The starting design was a 124-residue nanobody directed at cystatin-B, a cysteine protease inhibitor, from a fish of the group Percomorphaceae. It had no settled position on the target, so none of its three binding loops, CDR1, CDR2 and CDR3, could be assigned dependable contacts. None of the binders described here was made or assayed, and all structures and effects on binding are predictions.

Target sequence: MAPKMLPVSFTDPRKPDEEIRNICVQMKPEAEKKTGKDYKVFHALEYRSQVVEGVNYLIKVDIGEKDHCLHLLVYQDLSGKNTLTGVKEAKMDDPLEPFNVNTA

Starting nanobody sequence: QVQLVESGGGLVQAGGSLRLSCAASGRTSSIKTMGWFRQAPGKEREFVAAISWLGGSTYYADSVKGRFTISRDNAKNTVYLQMNSLKPEDTAVYYCAAARLTAPELAEKLVAYWGQGTQVTVSS

The predicted pose of the binder on its target:
Amino acid sequence: MAPKMLPVSFTDPRKPDEEIRNICVQMKPEAEKKTGKDYKVFHALEYRSQVVEGVNYLIKVDIGEKDHCLHLLVYQDLSGKNTLTGVKEAKMDDPLEPFNVNTA
Amino acid sequence: QVQLVESGGGLVQAGGSLRLSCAASGRTSSIKTMGWFRQAPGKEREFVAAISWLGGSTYYADSVKGRFTISRDNAKNTVYLQMNSLKPEDTAVYYCAAARLTAPELAEKLVAYWGQGTQVTVSS
């Protein structure tokens, strides 16, 4: 009898491909709503992924600021639908790590 | 409603090459990743290689890196697995797989569609 599997960890950071850049563009309006800001620059810099029942993406996003960026948490379900589940304002050299989105 | 049909399997001597093909038909616009798995007798099915539909990024199992190449022909809705420097341990049924999401690590649980499999036998 096998024990229950531990959750799969996020991958090491990777360079975005065109699919990740497209996800980033798709998430821009919802990220702007969550931060209350309009971004002239919104480019994926790197990402990490985690297989669940679908895929969770952590994406580091260039917003045109020297010292600051965004970290996005995006859930892609088994049908390929993307949902922005979290946004974090971060320093450019902060590690791309999962973060808690439920703060009341 | 996607059908995947593999071809190109067969018997080959160690050190030889084979090229597998997988043609996709039906509602292929939903496919975002295609790849190959293999299963040797008495073993679990294992990931071999994957290619993302948009952008063409490729991913390989460590056991095949440098020997196998996955590619795609957009006009034919077909992916290929070029297998070079074949070893007896590459002997397996090779399955084409497709997923509806962008999954660089094409884990088996993400696969929406499977082919029937094609046998590859590498003799010593």

Residues are numbered sequentially along each chain, without an antibody numbering scheme. Each variant was built on the best design up to that point, called the template, and compared with it. All replacements were in the binder.

## Variant 1: T102N

T102N, in CDR3, was disfavored by the calculation. Asparagine kept the position polar but exchanged threonine's hydroxyl and methyl groups for an amide. Neither design could be placed reliably on the target, so no contact explained the decline.

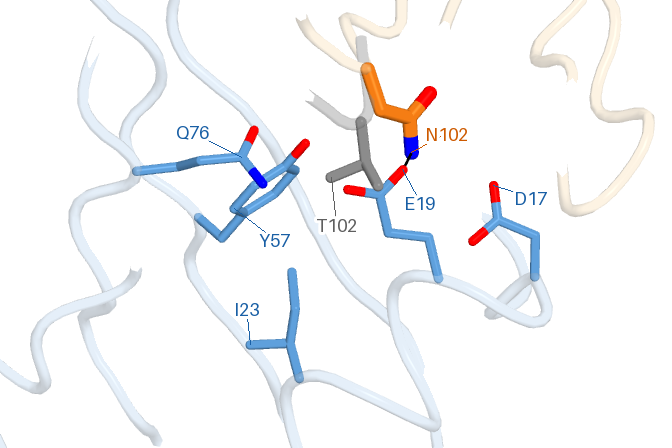
T102N with target D17, E19, I23, Y57 and Q76, showing the old side chain in gray, the new one in orange and target residues in blue. In every panel, a dashed line is a polar contact in that particular model; the description keeps to bonds found in a majority of the models.

## Variant 2: W53T

The CDR2 replacement W53T was predicted to be harmless, leaving the design about level with the template. Exchanging a large indole ring for a small polar side chain left the binding mode unresolved, and the replacement was not kept.

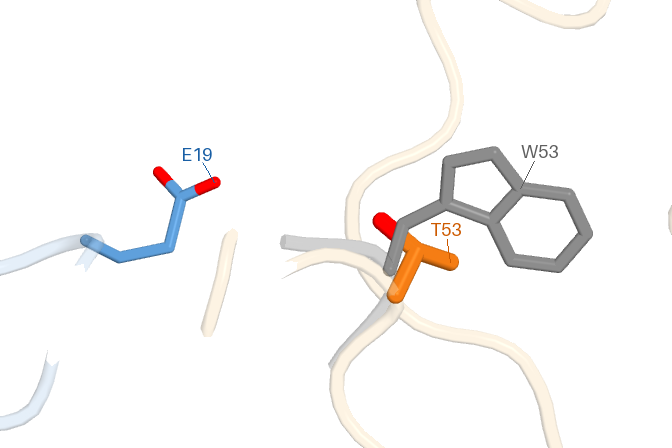
W53T shown with target E19.

## Variant 3: T102I

T102I made little difference in the calculation. It did yield a defined pose, in which the isoleucine lay against target E19 and I23 while its backbone formed hydrogen bonds with target Y57 and Q76. This suggested that the surface could accommodate a nonpolar side chain, but the contacts brought no overall advantage, and the starting design remained the template.

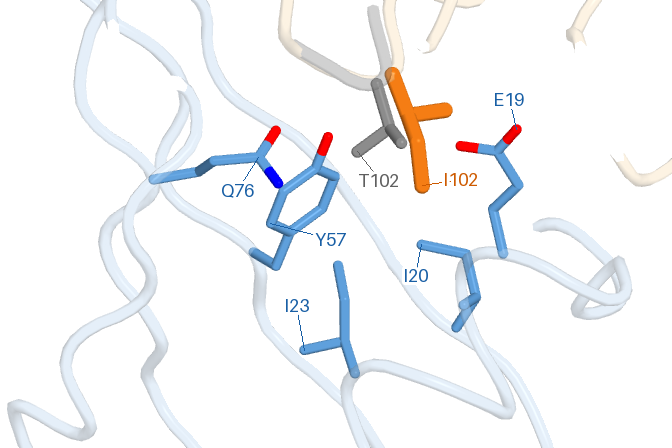
T102I among target E19, I20, I23, Y57 and Q76.

## Variant 4: A103T

A103T was predicted to be harmful. It added a hydroxyl group and a branch close to the CDR3 backbone. With the binder's position uncertain both before and after, the cost could not be traced to the interface.

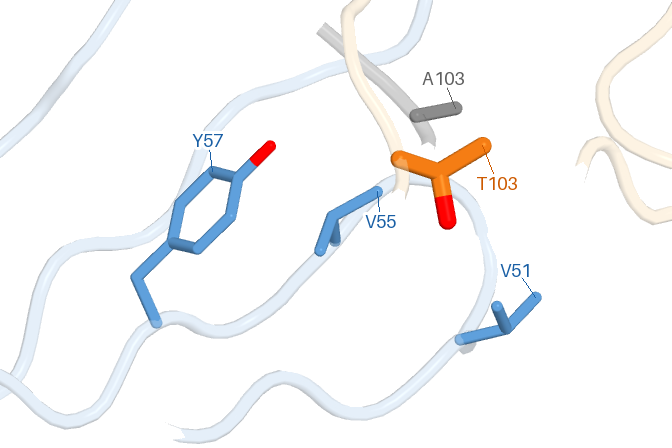
A103T with target V51, V55 and Y57.

## Variant 5: L110Y

The calculation disfavored L110Y, which put a larger aromatic side chain in place of a leucine late in CDR3. Like the template, this variant found no dependable seat on the target, leaving the cause open.

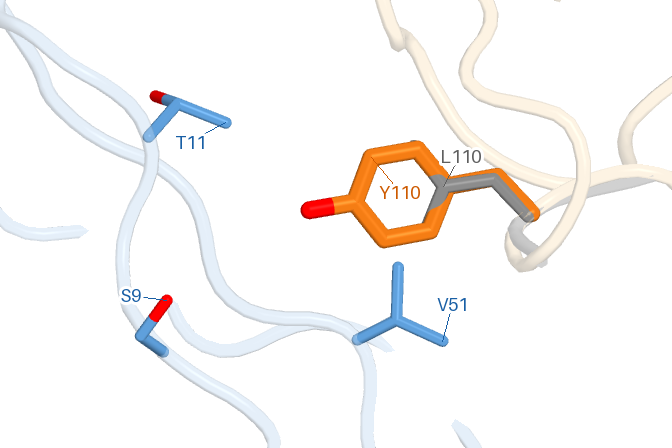
L110Y with target S9, T11 and V51, the earlier binder superimposed on the variant's pose.

## Variant 6: A103V

A103V was disfavored by the calculation, again without interpretable contacts. Threonine and valine differ in polarity but both branch at the beta carbon, so their shared result may mean that this part of CDR3 tolerated branching or extra bulk poorly.

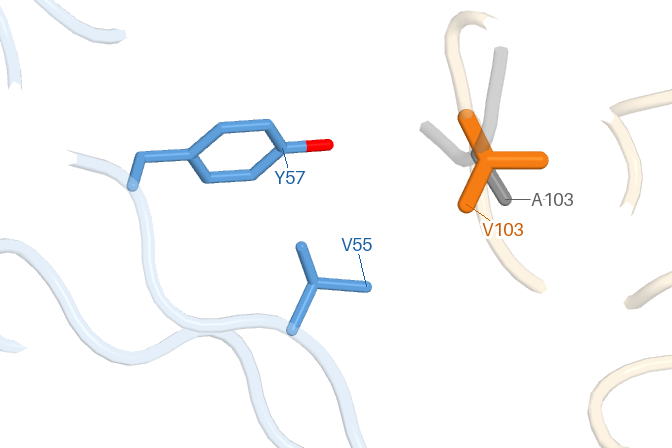
A103V beside target V55 and Y57.

## Variant 7: L101V

L101V was predicted to be helpful, and the variant became the template. The binder now adopted a defined pose, with V101 of CDR3 resting against target V55 and Q76, both in strands, and L78 in a loop. Valine is hydrophobic like leucine but shorter, which plausibly let CDR3 settle closer to this largely nonpolar patch.

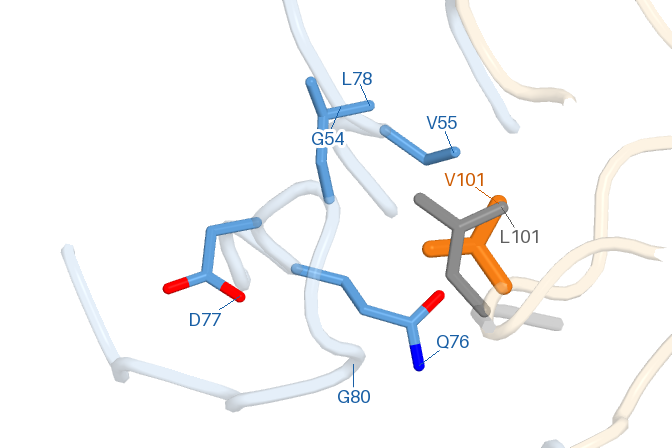
L101V with target G54, V55, Q76, D77, L78 and G80.

## Variant 8: P104V

The calculation favored P104V, which was carried forward with L101V. Proline had lain against target R14, whereas valine only grazed it, and the gains appeared at neighbouring CDR3 residues. Binder T102 acquired a hydrogen bond to target Q76, while binder A103 met target V55 and formed a backbone hydrogen bond with target Y57. Removing the proline ring may have freed the loop to align with the target's strands.

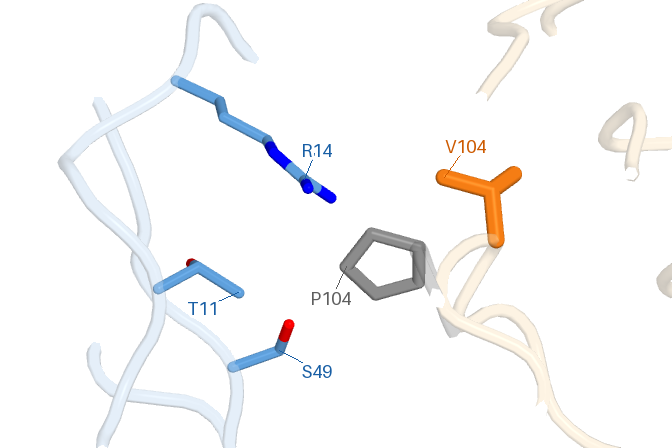
P104V near target T11, R14 and S49.

## Variant 9: T102I

On the template containing L101V+P104V, T102I was predicted to be very harmful. Threonine had contacted target E19, with hydrogen bonds from its backbone to target Y57 and Q76 and from its side chain to Q76. With isoleucine, the binder lost its defined pose. Isoleucine has no hydroxyl to maintain the side-chain bond, which may explain why a replacement that was neutral in the starting design was costly here.

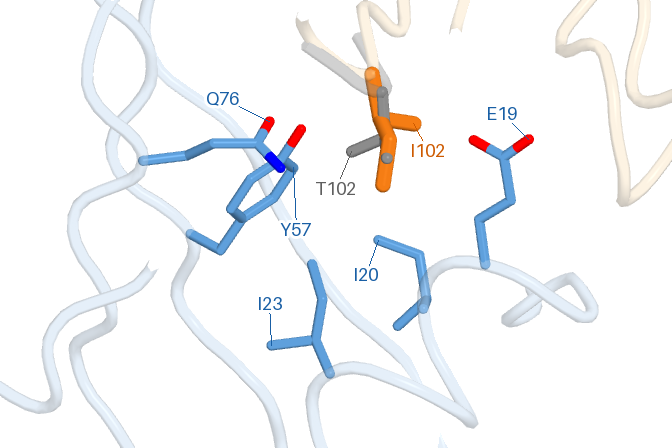
T102I shown with target E19, I20, I23, Y57 and Q76.

## Variant 10: G56F

G56F, in CDR2, was strongly disfavored by the calculation. Glycine had only brushed target D17, yet the variant could no longer be placed reliably. So slight a contact hardly explained the result. More likely, the loop needed glycine's backbone freedom or lacked room for a phenyl ring.

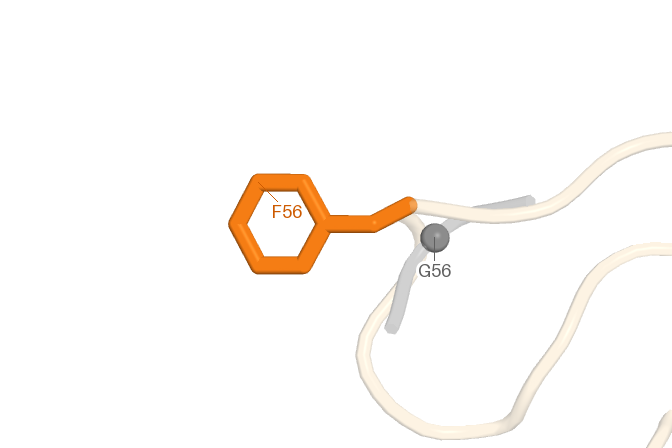
G56F superimposed on the template's pose, with no target residue near enough to be drawn.

## Variant 11: V104D

A large penalty was predicted for V104D, which left the binding mode unresolved. Valine had made only glancing contact with target R14, and an aspartate might have been expected to pair with that arginine. However, binder E105 already did so, and a second carboxylate beside it may have added repulsion and a desolvation cost.

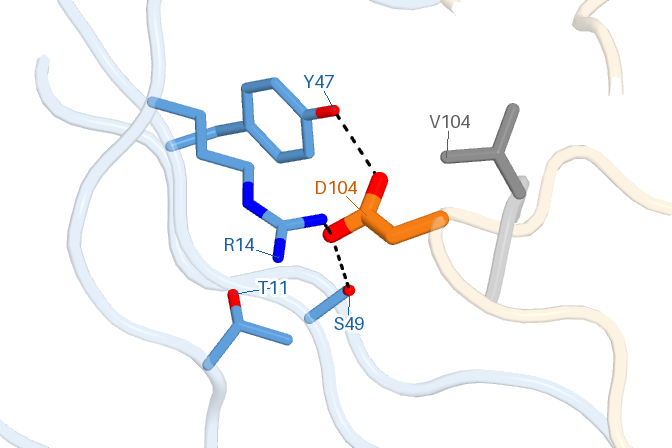
V104D with target T11, R14, Y47 and S49.

## Variant 12: G55R+E105D

G55R+E105D was predicted to be very harmful. In the template, binder G55 in CDR2 lay at the edge of target D17, E18 and E19, while binder E105 in CDR3 rested against target T11 and R14 and formed a salt bridge with the latter. The variant had no dependable pose. Arginine may have crowded CDR2, or the shorter aspartate may have fallen short of R14, but the two effects could not be separated.

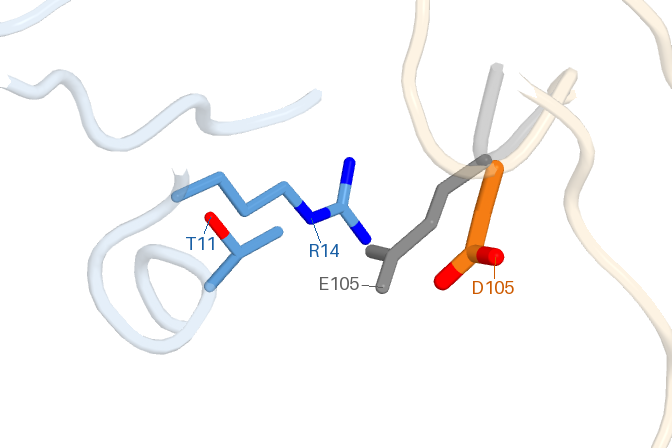
E105D with target T11 and R14, the variant superimposed on the template's pose.

## Variant 13: S57L+L110Y

The calculation strongly disfavored S57L+L110Y. Binder S57 in CDR2 had been hydrogen-bonded to target D17, and binder L110 had fitted against target V51, G54 and V55. Leucine cannot make serine's side-chain hydrogen bond, and tyrosine may have been too large for the nonpolar patch. Either or both could account for the loss of a defined pose.

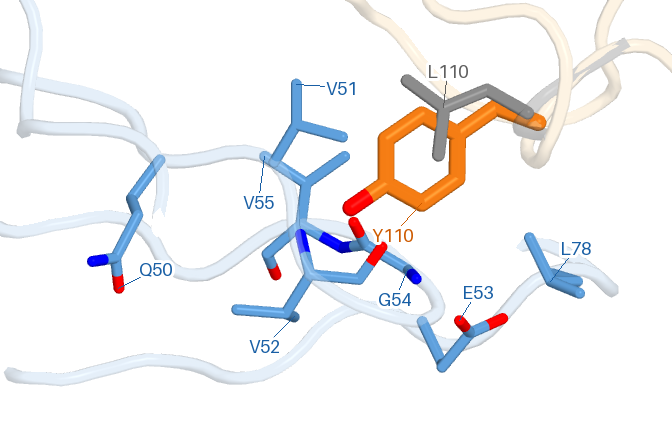
L110Y with target residues Q50 to V55 and L78, the variant superimposed on the template's pose.

## Variant 14: W53R+T102F

W53R+T102F was strongly favored by the calculation, and both replacements joined the template. Where binder T102 had lain against target E19, F102 reached target D17, E19, I20, Y47 and Y57. It gave up the side-chain hydrogen bond to target Q76 but kept the backbone bonds to Y57 and Q76. The flat ring thus spanned the target's helix and strands, plausibly filling a space lined by tyrosines more fully than isoleucine could.

In CDR2, W53 had only skimmed target E19, and R53 made no persistent contact. Nearby, the backbones of binder G55 and S57 gained hydrogen bonds to target D17, and K32 of CDR1 came against target E19. In exchange, binder L54 lost its backbone bond to E19, and binder A103 lost its contact with target V55 and its backbone bond to Y57. The contacts suggested a large role for F102, but neither replacement was tried alone, and R53 may have helped reposition CDR2.

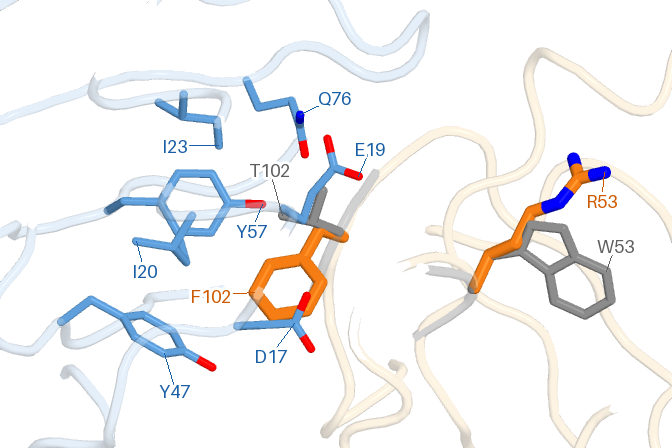
W53R+T102F with target D17, E19, I20, I23, Y47, Y57 and Q76.

## Variant 15: G55D

G55D was predicted to be very harmful. The glycine backbone had been hydrogen-bonded to target D17, and with aspartate the binder no longer held a clear position. A negative charge would probably be repelled by the target's acidic run of D17, E18 and E19, although adding any side chain here might have been enough to disturb the loop.

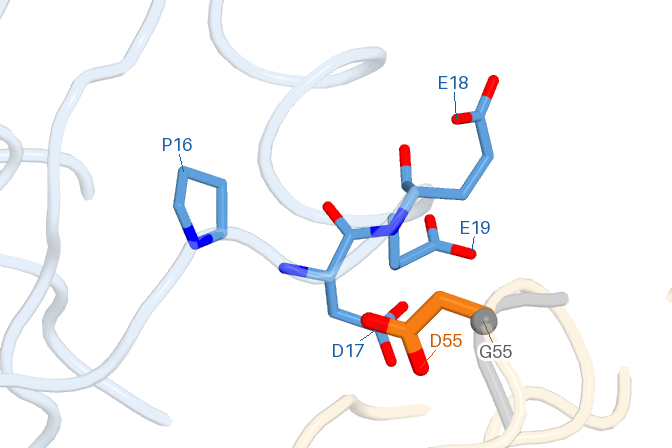
G55D with target P16, D17, E18 and E19, the variant superimposed on the template's pose.

## Variant 16: L110M

L110M was strongly disfavored by the calculation. Leucine had covered target V51, G54 and V55, whereas methionine kept V51 and shifted to L78. Binder R100 lost its hydrogen bond to the backbone of target L78, and the backbone bonds from binder G55 and S57 to target D17 also disappeared. Hydrophobicity alone seemed insufficient, and leucine's compact, branched shape may have held the whole binder at a suitable angle.

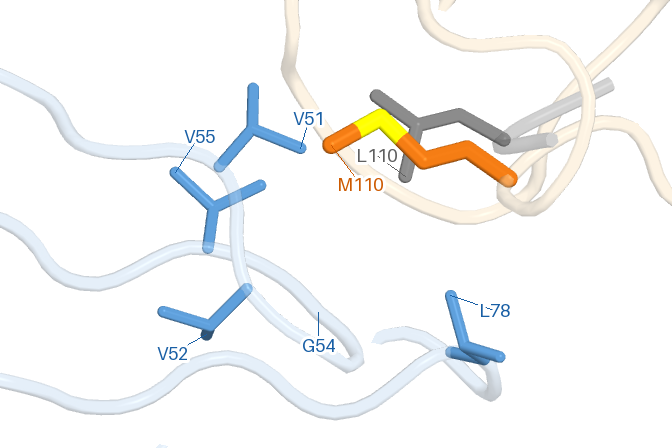
L110M among target V51, V52, G54, V55 and L78.

## Variant 17: S52K

The CDR2 replacement S52K was predicted to do considerable harm. Serine's hydrogen bond to target D17 became a salt bridge, binder V104 pressed against target R14, and binder K109 gained a hydrogen bond to the backbone of target V52. However, binder G55 and S57 lost their backbone bonds to D17, and binder K32 no longer lay against target E19. The long lysine probably displaced the loop from its close fit around D17, at a cost the new charge pair did not repay.

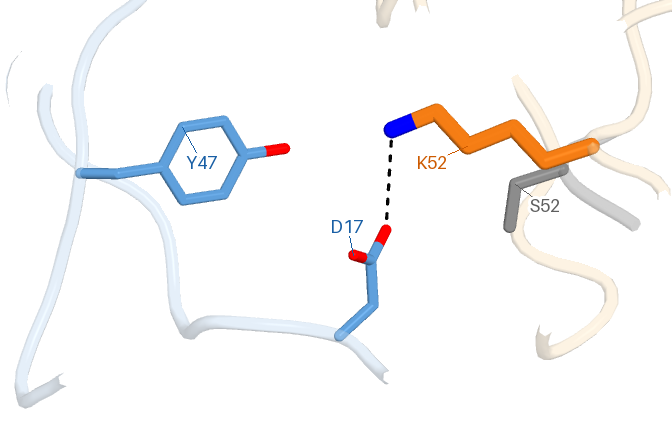
S52K beside target D17 and Y47.

## Variant 18: G55A

The calculation strongly disfavored G55A. Alanine lay against target D17, but its backbone hydrogen bond went to target E19 instead. Binder L54 also bonded to E19 through its backbone, and binder V104 moved against target R14. Lost were the bonds to D17 from binder S52 and the S57 backbone, along with the packing of binder K32 against E19. A single methyl group appeared sufficient to shift CDR2, suggesting that the position needed glycine itself and not merely an uncharged residue.

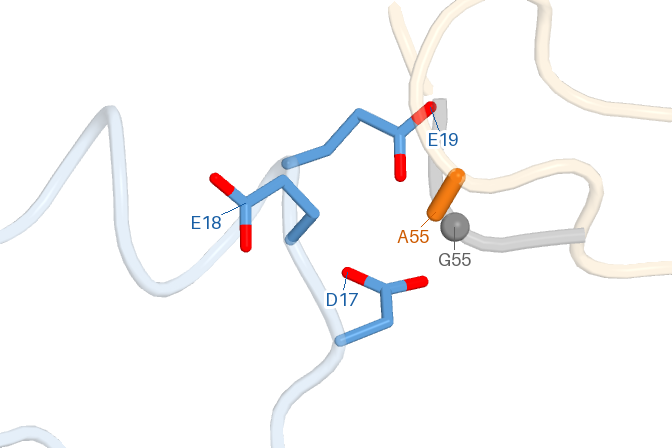
G55A with target D17, E18 and E19.

## The final design and the target's preferences

The best design was variant 14, which carried W53R+L101V+T102F+P104V. The calculation strongly favored it over the starting nanobody and modelled its interface with confidence.

Final nanobody sequence: QVQLVESGGGLVQAGGSLRLSCAASGRTSSIKTMGWFRQAPGKEREFVAAISRLGGSTYYADSVKGRFTISRDNAKNTVYLQMNSLKPEDTAVYYCAAARVFAVELAEKLVAYWGQGTQVTVSS

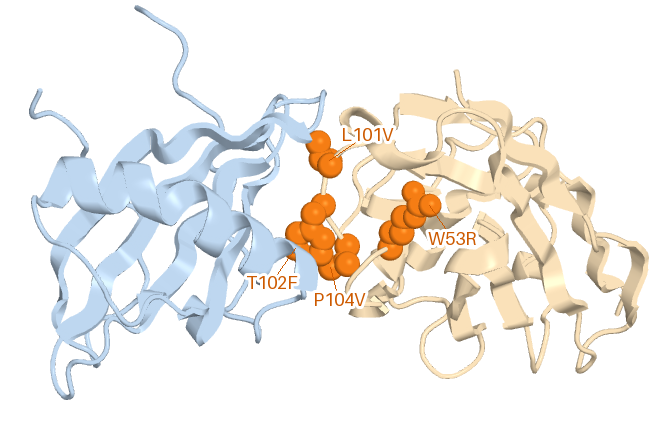
The whole final complex, with the target in pale blue, the binder in pale orange and the side chains that differ from the start as orange spheres.

The predictions favored a CDR3 that matched the target's nonpolar surfaces in shape. This meant a compact valine at binder position 101 against target V55, Q76 and L78, and a leucine at 110 against target V51, G54 and V55. At 102, a phenylalanine, introduced together with R53, lay between helix and strands with its backbone bonded to target Y57 and Q76. Valine was preferred to proline or aspartate at 104. Around this core, binder E105 paired with target R14, binder R100 bonded to the backbone of target L78, and binder A107 and K109 covered target V51.

At the target's acidic stretch, the predictions favored small residues and close hydrogen bonding. Binder S52, G55 and S57 gathered around target D17, while binder L54 lay against target E18 and E19, and binder K32 formed a salt bridge with E19. The calculation argued against enlarging binder positions 52, 55 or 56, placing an acid at 55 or 104, exchanging L110 for methionine or tyrosine and, at least in the starting design, branching position 103. Above all, it favored keeping CDR2 closely fitted around target D17, since new contacts gained at the expense of that fit did not compensate for its loss.